Predicting the effect of edits to a minibinder for 7551_t:CDS:1

The target is 7551_t:CDS:1, a protein from Funneliformis.

Target sequence: MDPEYVNRIQPPPIPPVITAIDLLPARASMRATDINHLKIKYFNGEKAYYVACKRQRDLQGLGSLPQTIVSLTASKLWNSEPKNVKQAYIDMAQQAYETYQQRYIALYQRRI

Starting binder, the first parent sequence: MTVEQIKELIRAVAAANETSNRLHKESLDAVEAAGGEDEEEQRLDVEDFFEEVSDDLAMALMSLGTALLKQEPKEQ

Predicted starting complex, target first:
């Protein structure tokens, strides 16, 4: 498919429809020994926005767009979003982290 | 950083993403071919590794895209 799809992904909806599971690679808790690294790496606004853009691509039937295009489109859209939209994604990522934090302790202990 | 340097990095990361996709498939095929007692666990380990690599490459591209936007004037 042609690069013209770069401009076809619409901005993702507000409020964000993303959970903690969407922000982490599947089974990341099985590999992690330090939850602080997970927070920094995955539970931030830019990651949440990227995940939302990837979901938006799929919802629009644009699943053939490669990840490279999704990432570059997400950067363009993110940098164009007003502060209140950026804050919504930042807040959602923080909320997801707080929810995950308690579940991570249970999952980590179960694996030991 | 210049625009040209940032574009060179974007191309390099995109190429790494293509290589990762190929190696992902090859690793899954190797786990299947080996057919060991722990095949399912090994398959999940491969999936976890490559999902994490894919996410890292995607976020690197997002950072490079942002850097590119900061270097280029807004177009009409």
């Amino acid at each position: 498919m042609d690069p013209e799809y770069v401009n076809r992904i619409q901005p993702p909806p507000i409020p964000p429809v993303i959970t903690a599971i969407d922000l982490l690679p599947a089974r990341a808790s099985m590999r992690a020994t330090d939850i602080n690294h997970l927070k920094i790496k995955y539970f931030n606004g830019e990651k949440a926005y990227y995940v939302a853009c990837k979901r938006q691509r799929d919802l629009q039937g644009l699943g053939s767009l490669p990840q490279t295009i999704v990432s570059l489109t997400a950067s363009k859209l993110w940098n164009s979003e007003p502060k209140n939209v950026k804050q919504a994604y930042i807040d959602m990522a923080q909320q997801a982290y707080e929810t995950y934090q308690q579940r991570y302790i249970a999952l980590y202990q179960r694996r030991i | 950083m210049t625009v040209e340097q940032i574009k060179e990095l974007i191309r390099a990361v995109a190429a790494a993403n293509e290589t990762s996709n190929r190696l992902h498939k090859e690793s899954l095929d190797a786990v299947e071919a080996a057919g060991g007692e722990d095949e399912e666990e090994q398959r999940l380990d491969v999936e976890d590794f490559f999902e994490e690599v894919s996410d890292d490459l995607a976020m690197a591209l997002m950072s490079l895209g942002t850097a590119l936007l900061k270097q280029e004037p807004k177009e009409q």

Every structure and outcome here is computed by a structure prediction model; none has been tested at the bench.

1. Characterise the binding outcome of aspartate 55 to phenylalanine with aspartate 56 to glutamate, neighbours on the binder's second helix. Prediction: impaired binding, so the parent sequence stays as it is. Asp55 forms a salt bridge with target Lys47. Phe55 lies against target Lys41, Tyr42 and Lys47 instead, while Glu56 keeps the salt bridge that Asp56 makes with target Lys41. The likely cost is the lost charge pairing at Lys47, which greasy contact does not seem to repay.

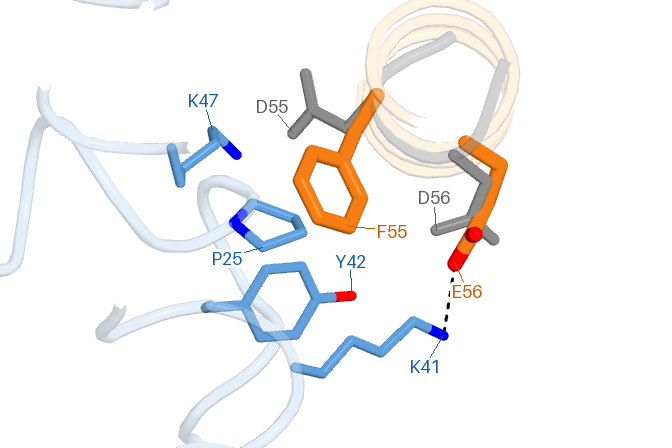
Aspartate 55 to phenylalanine and aspartate 56 to glutamate, with target Pro25, Lys41, Tyr42 and Lys47; old side chains are gray, new ones orange and target residues blue. Here and below, any dashes link polar atoms that lie close in one sampled model; the text follows the consensus of the predictions, so the two can differ.

2. Would methionine 62 to serine with leucine 69 to phenylalanine, both on the second helix, likely compromise the hold of the binder on the target? Prediction: yes, severely, and the parent sequence is kept. Met62 packs against target Glu46, Tyr50, Ala74 and Ser75, and Leu69 against target Lys76 and Asn79. The model cannot place the variant's interface with confidence, so its new contacts cannot be read. Serine is small and polar, a poor substitute for methionine's nonpolar bulk, but this pair alone cannot say which edit does the harm.

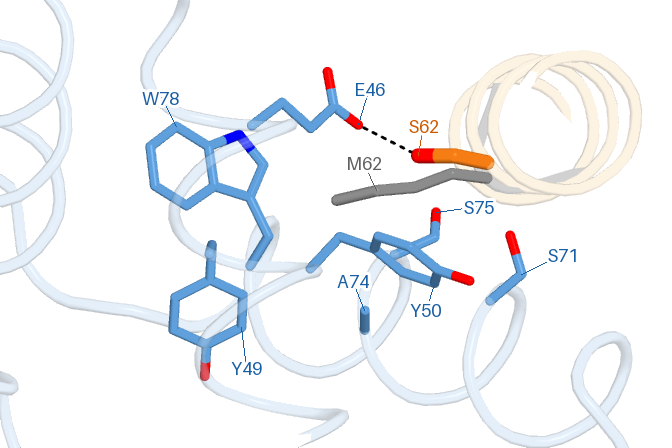
Methionine 62 to serine, with target Glu46, Tyr49, Tyr50, Ser71, Ala74, Ser75 and Trp78.

3. Is the pair glutamate 47 to histidine and glutamate 51 to phenylalanine, on the second helix, deleterious to binding of the target? Prediction: no, it is roughly neutral, and the parent sequence stays. Residue 47 has no steady contact with the target before or after. The side chain of Glu51 hydrogen-bonds to the backbone of target Ala26 and packs on target Pro25; Phe51 keeps only the packing. Phenylalanine's nonpolar ring may offset the lost hydrogen bond.

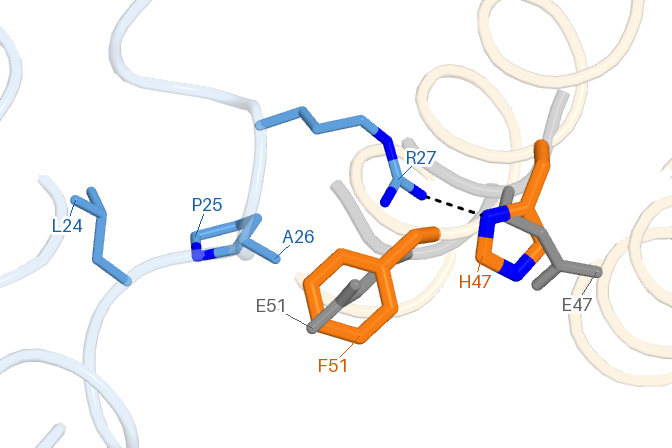
Glutamate 47 to histidine and glutamate 51 to phenylalanine, with target Leu24, Pro25, Ala26 and Arg27.

4. Is binding impaired by phenylalanine 49 to glutamine with glutamate 51 to methionine, again on the second helix? Prediction: no, it is about preserved, and neither edit is carried forward. Residue 49 makes no steady contact in either form. Met51 loses both the packing on target Pro25 and the hydrogen bond to the backbone of target Ala26. That this costs so little suggests the contacts of Glu51 are not essential in this parent.

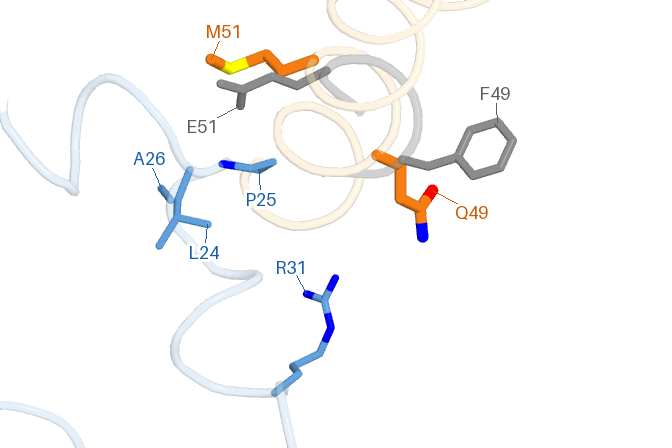
Phenylalanine 49 to glutamine and glutamate 51 to methionine, with target Leu24, Pro25, Ala26 and Arg31.

5. Assess whether the variant with glutamate 52 to phenylalanine and methionine 62 to phenylalanine, two second-helix edits, is likely to gain or lose affinity for the target. Prediction: likely to gain affinity, and both edits enter the parent sequence. Glu52 gives up a salt bridge with target Lys41, and Phe52 packs on target Pro25, Ala28 and Arg31. Phe62 keeps all the neighbours of Met62 and adds target Trp78. Aromatic side chains probably suit these largely nonpolar surroundings, though the pair does not show how the gain is shared.

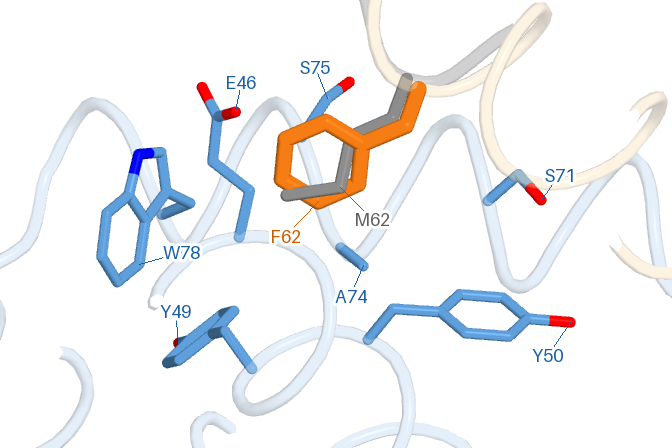
Methionine 62 to phenylalanine, with target Glu46, Tyr49, Tyr50, Ser71, Ala74, Ser75 and Trp78.

6. Does the pair leucine 44 to alanine and leucine 69 to phenylalanine, near opposite ends of the second helix, leave the binding affinity of the binder intact? Prediction: yes, it is nearly unchanged, and the parent sequence stays. Residue 44 makes only slight contact with target Arg27 in both forms. Phe69 keeps the packing on target Lys76 but loses Asn79. Since leucine 69 to phenylalanine is tolerated here, methionine 62 to serine becomes the likelier culprit in variant 2, with the caution that the parent has changed since.

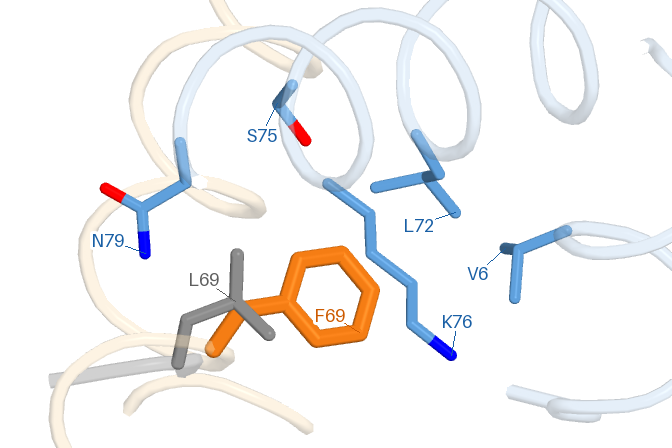
Leucine 69 to phenylalanine, with target Val6, Leu72, Ser75, Lys76 and Asn79.

7. Characterise the binding outcome of serine 54 to glutamine with aspartate 56 to phenylalanine, on the second helix. Prediction: improved binding, and both edits join the parent sequence. Gln54 keeps the backbone hydrogen bond to target Gln67 but loses the one made by the serine side chain. Phe56 exchanges a salt bridge with target Lys41 for packing on Lys41 and Tyr42. Nearby, Asp55 gains a hydrogen bond to Tyr42. An aromatic residue beside Tyr42 is a plausible source of the gain, but the two edits are not separated.

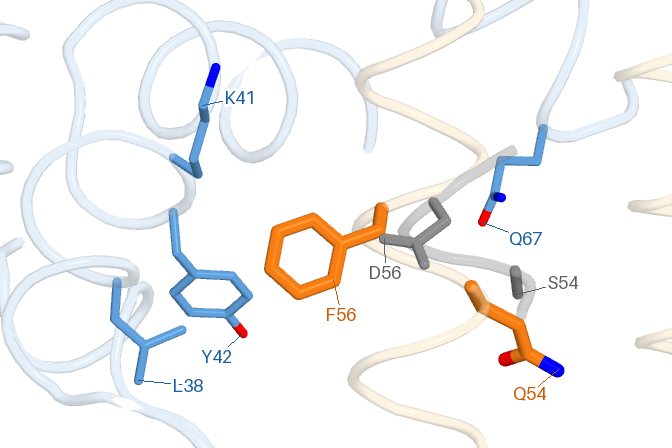
Serine 54 to glutamine and aspartate 56 to phenylalanine, with target Leu38, Lys41, Tyr42 and Gln67.

8. Would glutamate 51 to tyrosine with leucine 68 to methionine, on the second helix, likely compromise the hold of the binder on the target? Prediction: yes, by a large margin, so the parent sequence is unchanged. Tyr51 packs on target Pro25 and Ala26 but loses the hydrogen bond to the Ala26 backbone. Residue 68 gives up only a faint touch on target Met1. Elsewhere, Asp48 loses its salt bridge with target Arg27 while Asp45 gains one with Arg31. These contacts do not account for so large a drop.

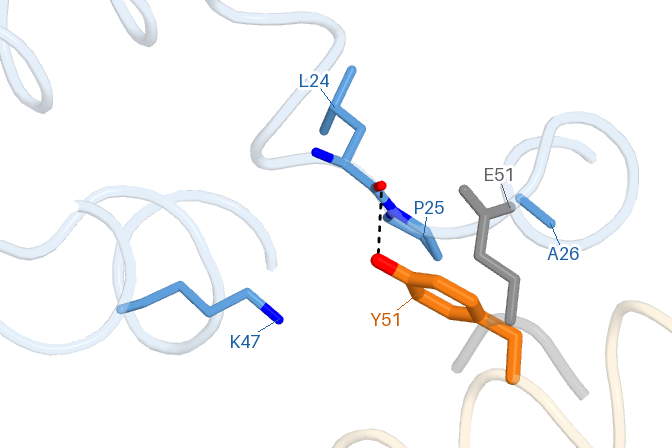
Glutamate 51 to tyrosine, with target Leu24, Pro25, Ala26 and Lys47.

9. Is the pair phenylalanine 52 to leucine and alanine 58 to tyrosine, on the second helix, deleterious to binding of the target? Prediction: yes, strongly, and the parent sequence is kept. Leu52 retains target Tyr42 but loses Pro25 and Met30. Tyr58 keeps the backbone hydrogen bond to target Ser71 and the packing on Tyr50, and adds Gln67 and Thr68. More contact thus comes with a worse outcome; tyrosine's bulk may crowd a place that alanine fits, though the pair leaves this open.

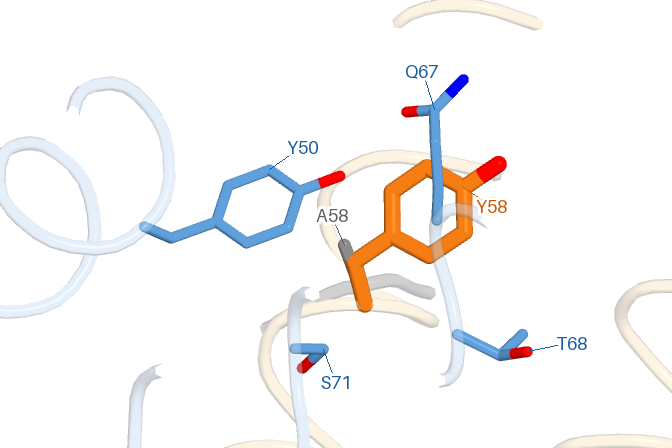
Alanine 58 to tyrosine, with target Tyr50, Gln67, Thr68 and Ser71.

10. Is binding impaired by glutamate 51 to proline with aspartate 55 to isoleucine, one helical turn apart on the second helix? Prediction: yes, impaired, and neither edit is kept. Pro51 loses the packing on target Pro25 and the hydrogen bond to the Ala26 backbone. Ile55 packs on target Tyr42, Lys47 and Tyr50 but loses the hydrogen bond to Tyr42 and the salt bridge with Lys47. Isoleucine carries no charge to pair with that lysine, which probably contributes, as it may in variant 1.

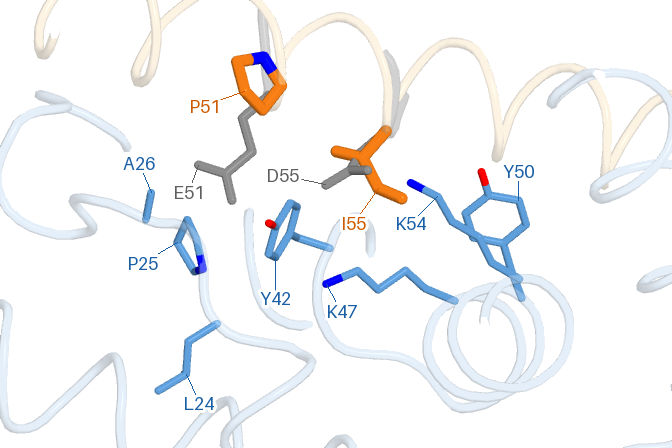
Glutamate 51 to proline and aspartate 55 to isoleucine, with target Leu24, Pro25, Ala26, Tyr42, Lys47, Tyr50 and Lys54.

11. Assess whether the variant with aspartate 55 to tryptophan and phenylalanine 62 to methionine, on the second helix, is likely to gain or lose affinity for the target. Prediction: likely to lose a great deal, so the parent sequence stands. Trp55 packs on target Lys47 and Tyr50 without the salt bridge to Lys47 or the hydrogen bond to Tyr42. Met62 loses target Trp78 while touching Tyr50 and Ser71. The missing negative charge at 55 is again a likely factor, but the share of each edit is unknown.

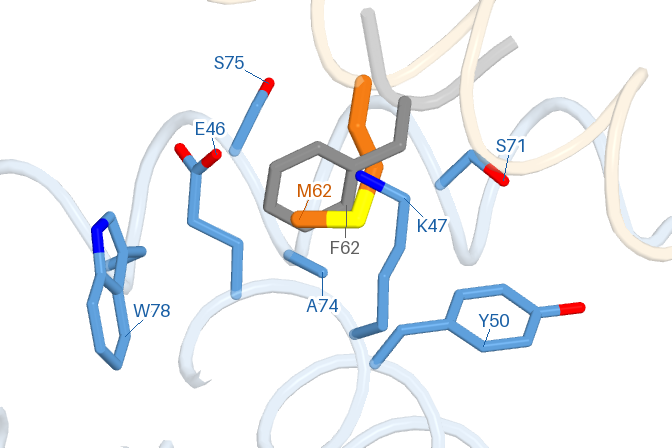
Phenylalanine 62 to methionine, with target Glu46, Lys47, Tyr50, Ser71, Ala74, Ser75 and Trp78.

12. Does isoleucine 10 to methionine, on the first helix, with glycine 65 to valine, on the second, leave the binding affinity of the binder intact? Prediction: no, affinity drops sharply, and the parent sequence remains. Ile10 packs on target Leu72, a contact Met10 does not keep. Val65 packs on target Leu72 and Ser75, which Gly65 only grazes. Valine's added bulk may disturb the fit around Leu72, but the harm cannot be assigned to either edit.

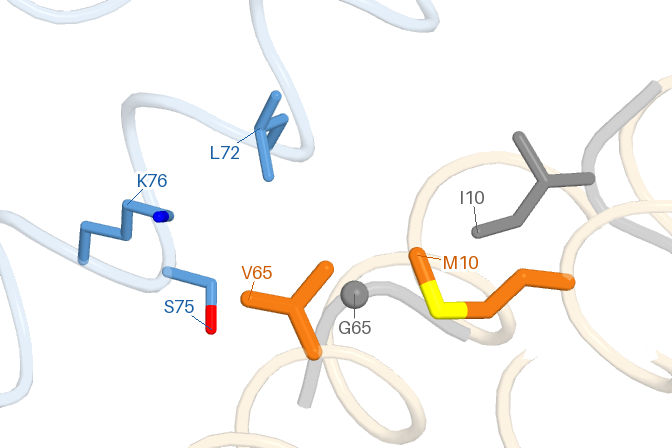
Isoleucine 10 to methionine and glycine 65 to valine, with target Leu72, Ser75 and Lys76.

13. Characterise the binding outcome of phenylalanine 52 to leucine with leucine 61 to threonine, on the second helix. Prediction: essentially unchanged binding, and the parent sequence is kept. Leu52 again holds target Tyr42 while losing Pro25 and Met30. Thr61 packs on target Thr68, Ser71 and Leu72, where Leu61 packs on Thr68 alone. Leucine is still nonpolar, which may be enough at 52. This also shifts suspicion in variant 9 towards alanine 58 to tyrosine, without proving it.

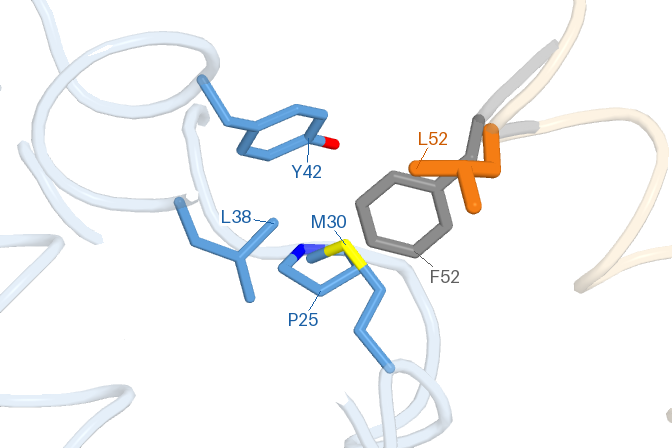
Phenylalanine 52 to leucine, with target Pro25, Met30, Leu38 and Tyr42.

14. Would valine 3 to alanine, on the first helix, with leucine 61 to alanine, on the second, likely compromise the hold of the binder on the target? Prediction: unlikely; the hold probably tightens, and both edits enter the parent sequence. Residue 3 has no steady contact with the target in either form. Leu61 packs on target Thr68, whereas Ala61 only skims Thr68, Ser71 and Leu72. The contacts do not explain the gain.

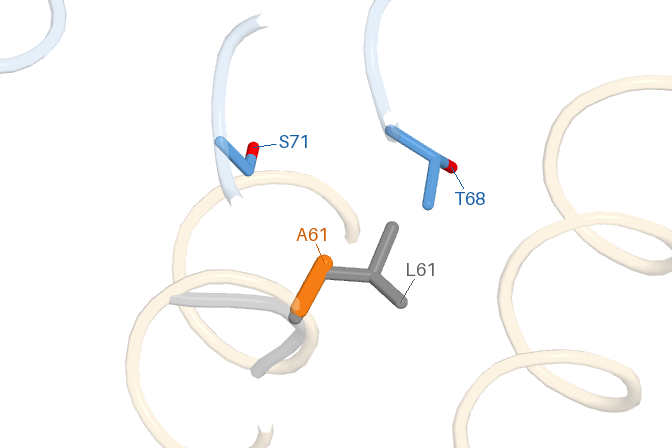
Leucine 61 to alanine, with target Thr68 and Ser71.

15. Is the pair asparagine 17 to aspartate, on the first helix, and glutamate 39 to lysine, on the second, deleterious to binding of the target? Prediction: no, it is close to neutral, and the parent sequence stays. Asp17 keeps both the hydrogen bond to target Gln67 and the packing on it. Residue 39 has no steady contact before or after. Both forms of residue 17 are polar, which probably explains the tolerance there.

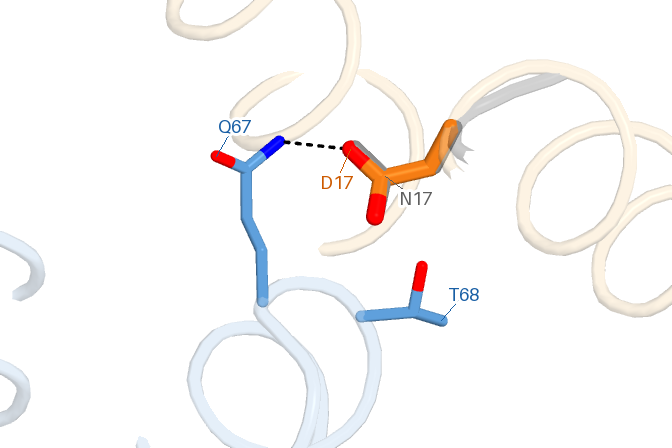
Asparagine 17 to aspartate, with target Gln67 and Thr68.

16. Is binding impaired by asparagine 17 to aspartate with glutamine 42 to alanine, on the first and second helices? Prediction: no, it is more or less preserved, and neither edit is adopted. Asp17 once more keeps its hydrogen bond and packing with target Gln67, and residue 42 makes no steady contact in either form. With the contacts at 17 intact, little change is a reasonable expectation.

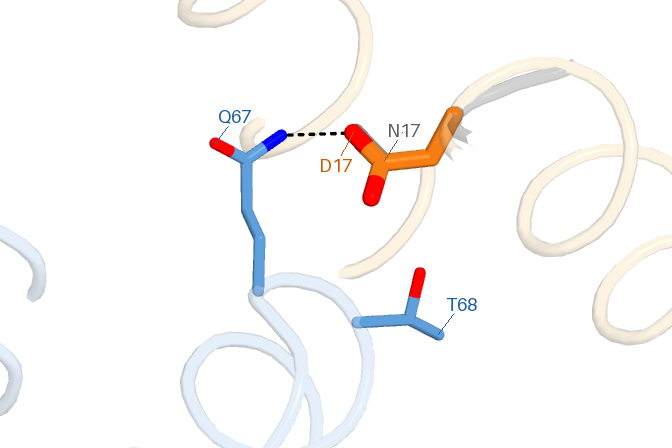
Asparagine 17 to aspartate, with target Gln67 and Thr68.

The best design overall is the parent sequence left by variant 14. It differs from the starting binder by alanine 3, phenylalanine 52, glutamine 54, phenylalanine 56, alanine 61 and phenylalanine 62, and is predicted to bind far better.

Final binder: MTAEQIKELIRAVAAANETSNRLHKESLDAVEAAGGEDEEEQRLDVEDFFEFVQDFLAMAAFSLGTALLKQEPKEQ

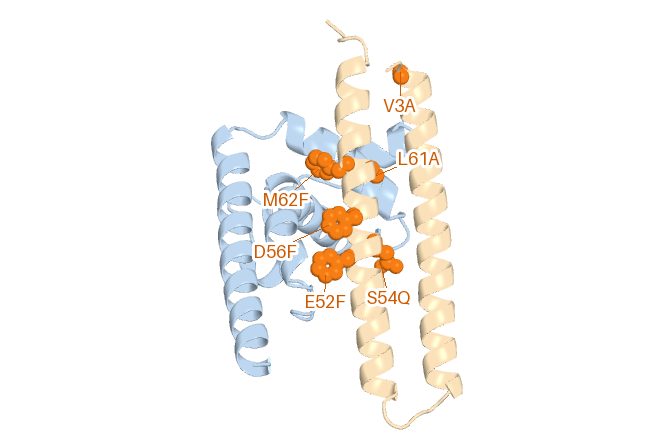
The whole final complex, with the target pale blue, the binder pale orange and the side chains that differ from the start shown as orange spheres.

What does this target want from a binder? The predictions favor a second helix that mixes nonpolar and acidic side chains. Positions 52, 56 and 62 carry aromatic packing: Phe52 on target Pro25 and Tyr42, Phe56 on Lys41 and Tyr42, and Phe62 on a patch that includes Ala74 and Trp78. Leucine at 52 is tolerated in one pair, so a nonpolar side chain may matter more there than a ring. Serine at 62 is best avoided.

Position 55 favors aspartate, which pairs with target Lys47. Phenylalanine, isoleucine and tryptophan there all appear in losing variants, though never alone. Glu41, Asp45 and Asp48 form salt bridges with target Arg27 in the final model, so acids look suitable there, but no edit tests them.

Position 51 is less clear: phenylalanine and methionine are tolerated, while tyrosine and proline occur in losing pairs. Proline is a risky choice within any helix. Small residues seem preferable at 58 and 65, where tyrosine and valine accompany large losses, and alanine is acceptable at 61. On the first helix, Ile10 offers nonpolar contact to target Leu72, and position 17 accepts either asparagine or aspartate against Gln67. Above all, more contact does not guarantee a better prediction: charge and size have to suit the spot as well.